The binder covers a mostly helical patch on a bacterial NADAR family protein, where alanine, glycine and larger hydrophobic residues are bordered by polar and charged side chains, several of them on loops. The binder is a 65-residue minibinder that meets this surface with its first helix, its sheet and a loop.

Target sequence: MTVSIDRVRDRDRLIACLAGGAEAKYLFFWGHTPPRDGSVGKACFSQWWHTGFHLDGVHYRTAEHWMMAQKAVLFGDDAQWRRILAAGHPRDAKMLGREVAGFDQQTWDAACFDIVVRGNVAKFSQNAVEGAFLLGTGHRVLVEASPQDRIWGIGLSERDEAARHPETWRGQNLLGFALMEVRARLRSGVK

Starting binder: MKKLKDYVLEVKNDLDAEEKIADLLEKESHRVLSILVRFSDGREMLIERVNKDPSDPGFKIKRLK

Folding the sequences together gives this model.
Amino acid sequence: MTVSIDRVRDRDRLIACLAGGAEAKYLFFWGHTPPRDGSVGKACFSQWWHTGFHLDGVHYRTAEHWMMAQKAVLFGDDAQWRRILAAGHPRDAKMLGREVAGFDQQTWDAACFDIVVRGNVAKFSQNAVEGAFLLGTGHRVLVEASPQDRIWGIGLSERDEAARHPETWRGQNLLGFALMEVRARLRSGVK
Amino acid sequence: MKKLKDYVLEVKNDLDAEEKIADLLEKESHRVLSILVRFSDGREMLIERVNKDPSDPGFKIKRLK
Repeated sequence: MTVSIDRVRDRDRLIACLAGGAEAKYLFFWGHTPPRDGSVGKACFSQWWHTGFHLDGVHYRTAEHWMMAQKAVLFGDDAQWRRILAAGHPRDAKMLGREVAGFDQQTWDAACFDIVVRGNVAKFSQNAVEGAFLLGTGHRVLVEASPQDRIWGIGLSERDEAARHPETWRGQNLLGFALMEVRARLRSGVK
Repeated sequence: MKKLKDYVLEVKNDLDAEEKIADLLEKESHRVLSILVRFSDGREMLIERVNKDPSDPGFKIKRLK
């Protein structure tokens, strides 16, 4: 029985799928800079991409604002929650998220993937242009080729040959897999 | 013989657009040259194939208005 490569959600399962003979096509993304011609491409996968959405009656300016706000909720830091939502730029939301009181790494690690999936479902389902781009990536394995991020990205540039071989990734690619989950939910109508 | 097509979708809102785009791509992505999406509020976007290989279409998206 062949597991579809589009259905993997972690590096180990991707490696196993490839060892079983599946072939992957990749889309590497990193960065949030909009194209000058106004088109929407892979930069929209960044948590810093400026497209707003609503979730549970609250407006979020970016997926980063959502993620940091949910970190504040998870640890009961109401003051930081308000500061994060008021931040104009995702850089400031990220910096405020680093200061969430009561932070516990183990608790965050257990929750963060689902949090990022939930926010990106809202982001891509409420913004049809971005949603169309995500849907149009077909069955590609989505890979955050961030040289420095070993949690959400692979810890490699897309120019590194190692980026094309998941067994040599230096990171978990959680954002890539989260976006693949979001893509699947958009296809099935499950939100 | 591959016959790439231009499609037009009339949609009410973002959720309707995504449902119809997802259905079309699931069933016919290998045939899509472009999809013009017209919203009831006057917005339009264009989904365009970036390569000709029917097995590996890839798409880019432009806001038209």

Every verdict on binding here, like every structure, comes from a prediction of the interface and is not a measurement. Each round mutates the parent, meaning the best design so far, which at first is the starting binder.

Q: What does M45F do in the binder's third strand?

A: It ranks far worse than the parent. M45 lies against the target's A128, V129 and A132, and with phenylalanine the model finds no reliable placement for the binder. A flexible methionine can probably follow this helical surface where a rigid ring cannot.

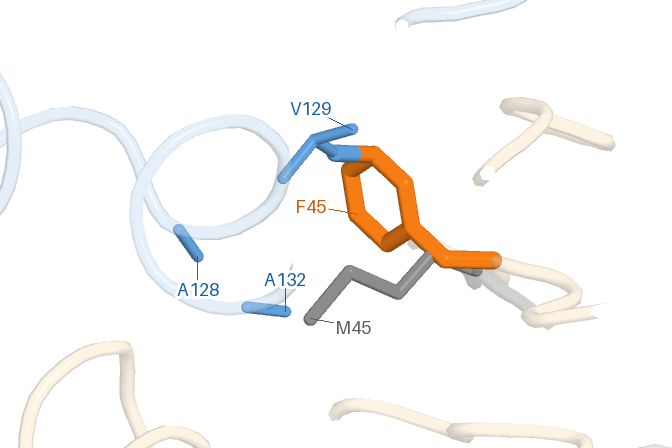
M45F, with the old side chain in gray, the new one in orange and target residues A128, V129 and A132 in blue. These views use one predicted model apiece and draw its polar contacts as dashes; the text follows the consensus of the predictions, so the two can differ.

Q: How does I61L fare in the fourth strand?

A: Predicted affinity falls sharply. I61 forms a backbone-to-backbone hydrogen bond with the target's V40 and nestles against V129, A132 and F133, whereas the variant has no trustworthy pose. Leucine is the same size and similarly hydrophobic, so its different branching is the likely problem.

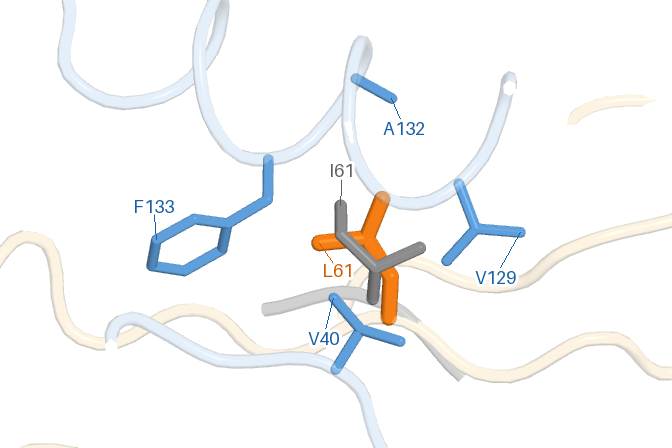
I61L beside target residues V40, V129, A132 and F133.

Q: And D56Q, in the loop before that strand?

A: The variant comes out far behind in the prediction. D56 makes salt bridges with the target's K25 and R140, which neutral glutamine cannot form. The missing charge may be why the binder no longer docks convincingly.

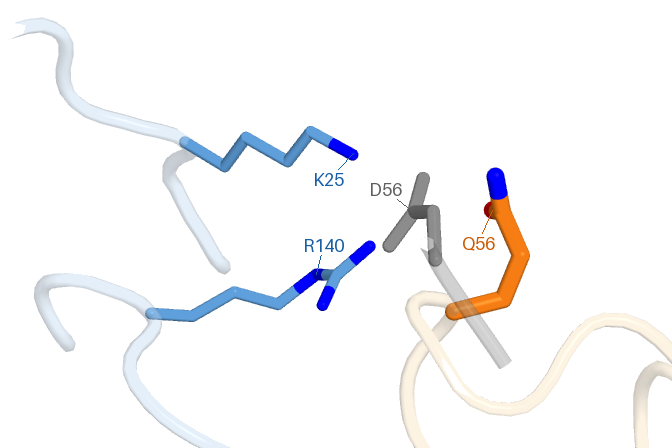
D56Q with the target's K25 and R140.

Q: What follows from I61Y/K62E, neighbors in the fourth strand?

A: By the model, binding is much less likely, and the pose is uncertain. A large aromatic side chain replaces the isoleucine facing target V129, A132 and F133, while position 62, which touches target S39, reverses its charge. Crowding at 61 is plausible, but the effects cannot be separated.

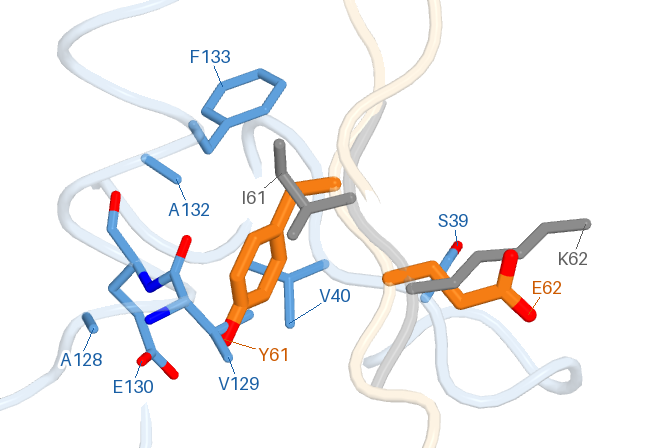
I61Y/K62E laid onto the parent's pose, near target S39, V40, V129, A132 and F133.

Q: Where does L25N/R63V, spanning the first helix and fourth strand, place the design?

A: It ranks far worse, with no dependable complex predicted. In the parent, L25 rests on the target's L135, and R63 lies along V129 while forming a salt bridge with E130. Asparagine is a poor partner for leucine and valine cannot pair with an acid, so either mutation could be responsible.

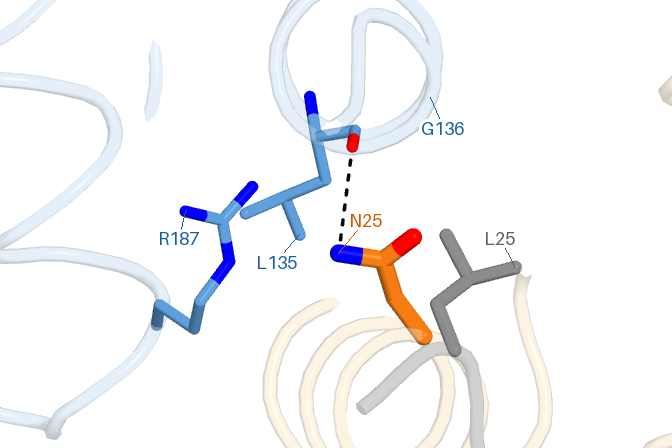
L25N near target residues L135, G136 and R187.

Q: What about F59H/K62Q, both in the fourth strand?

A: Predicted affinity drops steeply. F59 covers the target's G136, where the absence of a side chain lets a ring approach the helix backbone, and K62 touches S39. The model cannot place the variant with confidence. Histidine may be too polar a cover, though K62Q could also contribute.

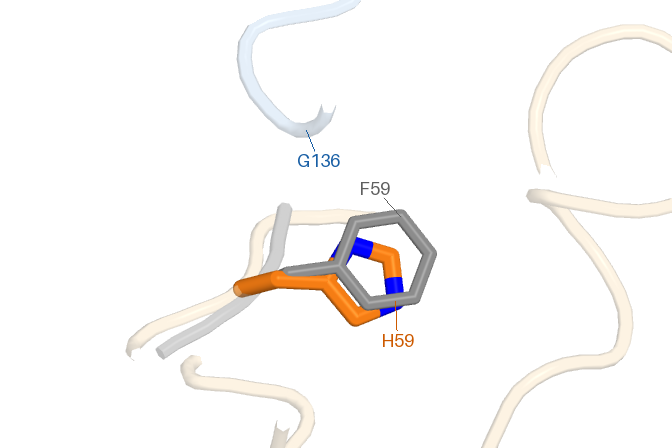
F59H with the target's G136.

Q: How does the design respond to D14I in the first helix?

A: It falls far behind the parent in the prediction. D14 sits against the target's Q126 and A128, and no clear binding mode remains with isoleucine. These contacts do not explain so large a loss, although this edge of the site may prefer a polar residue.

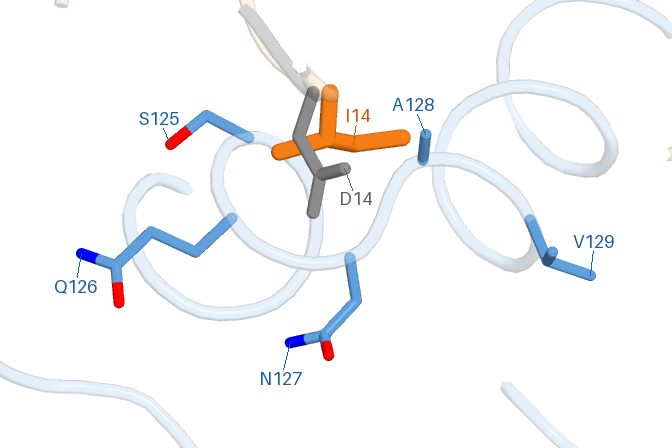
D14I superimposed on the parent's pose, alongside target residues S125 through V129.

Q: What is the effect of I47E/R63D, in the third and fourth strands?

A: This variant is far less likely to bind, by the model, which settles on no firm pose. I47 makes a nonpolar contact with the target's A132, where glutamate would risk burying a charge. R63D turns the salt-bridge partner of target E130 into a like charge. Both look unfavorable, but neither is tested alone.

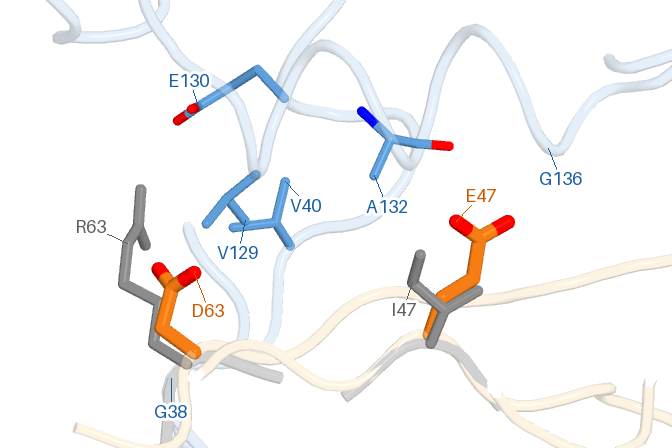
I47E/R63D laid onto the parent's pose, with target V129, E130 and A132.

Q: How does I61M compare with the parent?

A: It ranks much worse. The model loses confidence in the arrangement that holds I61 against target V40, V129, A132 and F133. Methionine is hydrophobic but longer and unbranched, which again suggests that shape matters here.

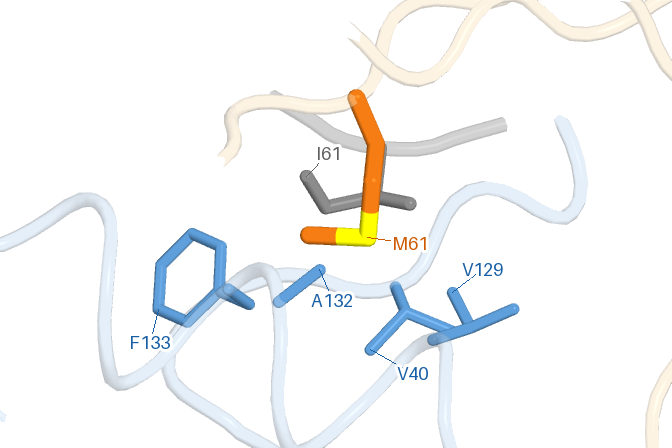
I61M among the target's V40, V129, A132 and F133.

Q: What happens with L15A in the first helix?

A: Computed affinity falls a long way. L15 reaches the target's S125, and with alanine the binder's position becomes unreliable. A methyl group may be too short to keep that contact, though so modest an interaction hardly accounts for the size of the drop.

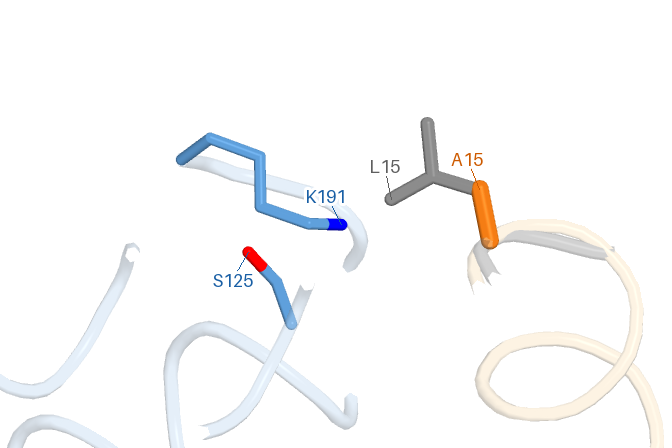
L15A placed on the parent's pose, with target S125 and K191.

Q: Where does I61H land?

A: It comes out far behind in the prediction, without a credible docked structure. Histidine brings a flat, polar ring to the spot where isoleucine meets the target's nonpolar V129, A132 and F133, probably a mismatch in both shape and chemistry.

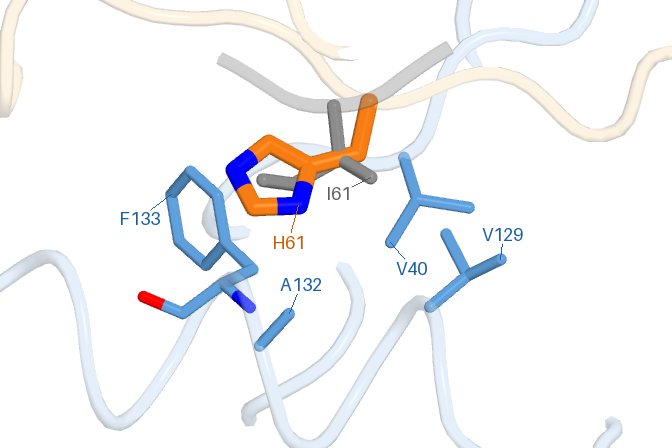
I61H next to target residues V40, V129, A132 and F133.

Q: What does I61V do?

A: It ranks far better and becomes the parent. Valine keeps the backbone hydrogen bond with target V40 and the contacts with V129, A132 and F133. Elsewhere, the binder's A22 gains contact with target R187, and its D14 loses contact with target Q126.

Like isoleucine, valine branches at the beta carbon, which suits a strand, but it is one carbon smaller. Leucine, methionine, histidine and tyrosine are all larger than valine and lack that branch. A reasonable inference is that space is tight, and a small beta-branched residue lets the binder settle more comfortably.

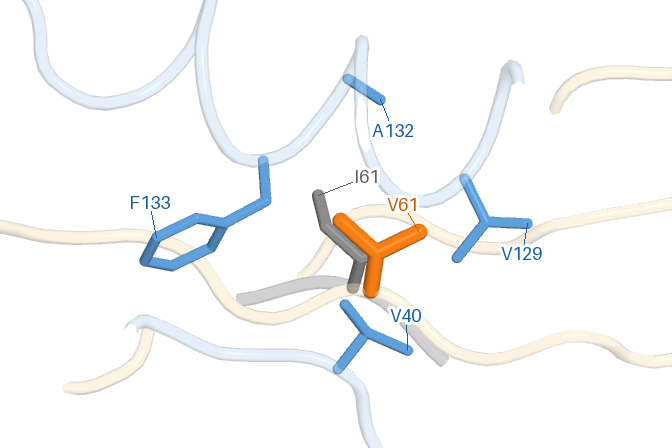
I61V with target residues V40, V129, A132 and F133.

Q: How does I21Q fare in the first helix?

A: Predicted affinity falls far below that of the new parent. I21 leans on the target's L135, whereas glutamine touches A132 and hydrogen bonds to its backbone. The contact between binder A22 and target R187 also disappears. The new hydrogen bond apparently does not repay the lost hydrophobic packing.

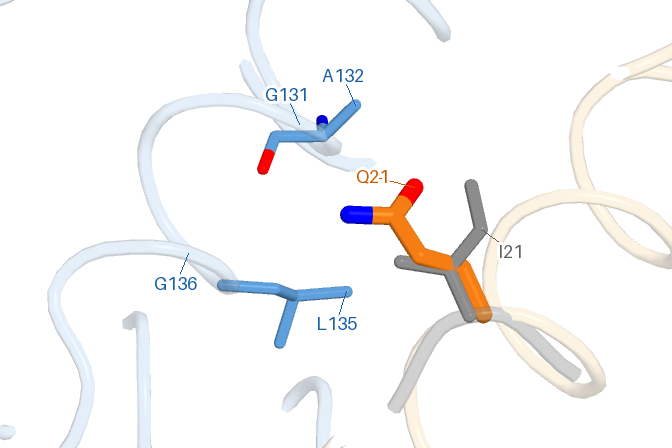
I21Q near the target's G131, A132, L135 and G136.

Q: What comes of S55E/G58S in the binder's loop?

A: The pair ranks better and is carried forward. S55 only grazes the target's K25, and E55 has no persistent target contact. G58 brushes target R140, while S58 brushes both G136 and R140. Such faint contacts do not explain the gain, though added negative charge near K25 and R140, or a less flexible loop, might help.

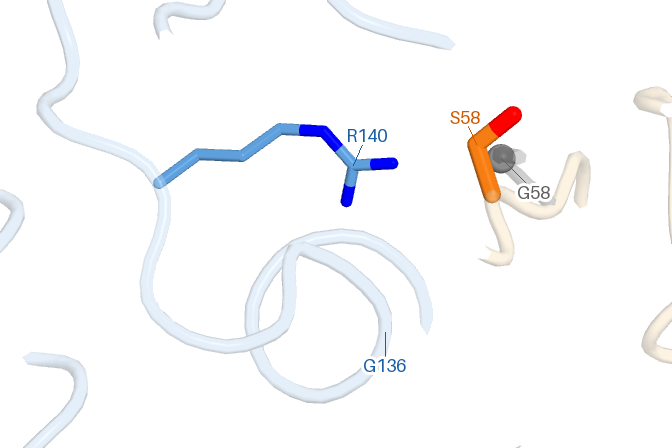
G58S beside target residues G136 and R140.

Q: And D56E/S58E, in the same loop?

A: The variant comes out ahead in the prediction and becomes the parent. Going into this round, D56 has its salt bridge with the target's R140. E56 forms one with K25 instead, while still lying against K25 and keeping a backbone hydrogen bond to R140. E58 only skims R140 and loses the faint touch on G136. A longer acid at 56 and a more negative loop may both suit this basic edge, but neither mutation can be credited alone.

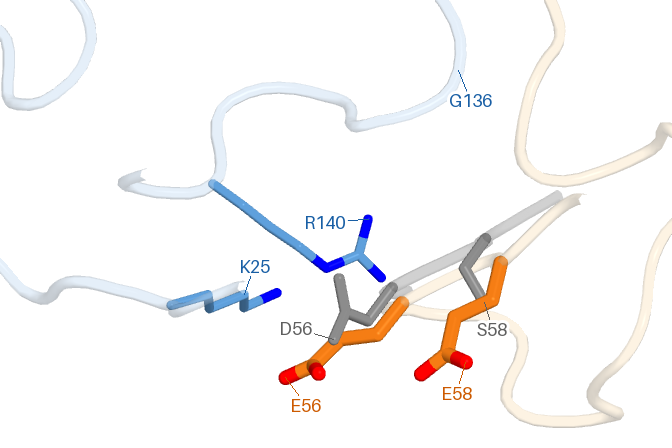
D56E/S58E with the target's K25, G136 and R140.

Q: What does F59I/V61R do in the fourth strand?

A: By the model, it makes binding far less likely, and no reliable pose emerges. F59I removes the ring over the target's G136, and V61R puts a long, charged side chain where valine meets V129, A132 and F133. Earlier rounds make arginine the natural suspect, although F59I may share the blame.

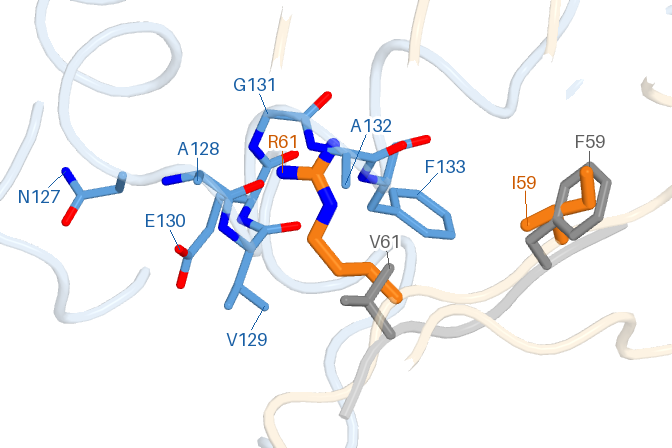
F59I/V61R laid onto the parent's pose, near target residues including V129, A132 and F133.

The best design overall carries S55E/D56E/G58E/I61V relative to the starting binder. It ranks far better than the start, and its interface is predicted with confidence.

Final binder: MKKLKDYVLEVKNDLDAEEKIADLLEKESHRVLSILVRFSDGREMLIERVNKDPEEPEFKVKRLK

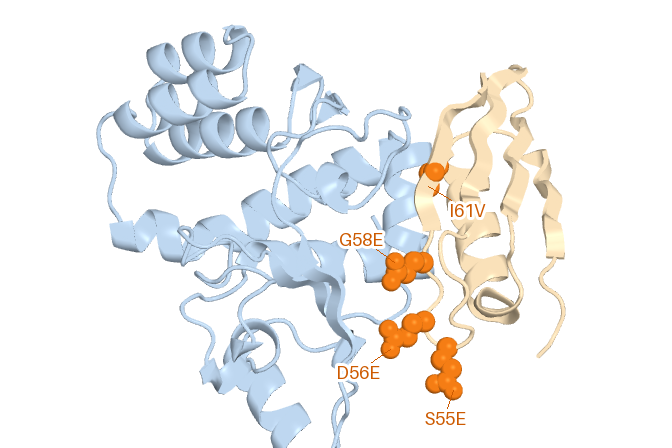
The whole final complex, with the target in pale blue, the binder in pale orange and the side chains that differ from the start as orange spheres.

Against this target, the predictions favor a closely fitted hydrophobic center. The clearest preference is at binder position 61, where a small, beta-branched valine meets target V129, A132 and F133 while its backbone pairs with V40. Around it, they favor a flexible methionine at 45 against target A128, V129 and A132, and a hydrophobic isoleucine at 21 against target L135. The binder's L25, I47 and F59 extend this nonpolar face, though the evidence for them comes only from paired mutations.

At the rim, the predictions favor complementary charges: an acidic loop, with a carboxylate at 56, beside the target's K25 and R140, and probably arginine at 63 opposite target E130. The final model also pairs binder K60 with target D37, a contact no round tests. The binder's D14 and L15 are worth keeping, even though their contacts say little about why. The changes to avoid, by the model, are bulkier or polar residues at 61, an aromatic ring at 45, polar side chains on the hydrophobic face, and the removal or reversal of charges that pair with the target.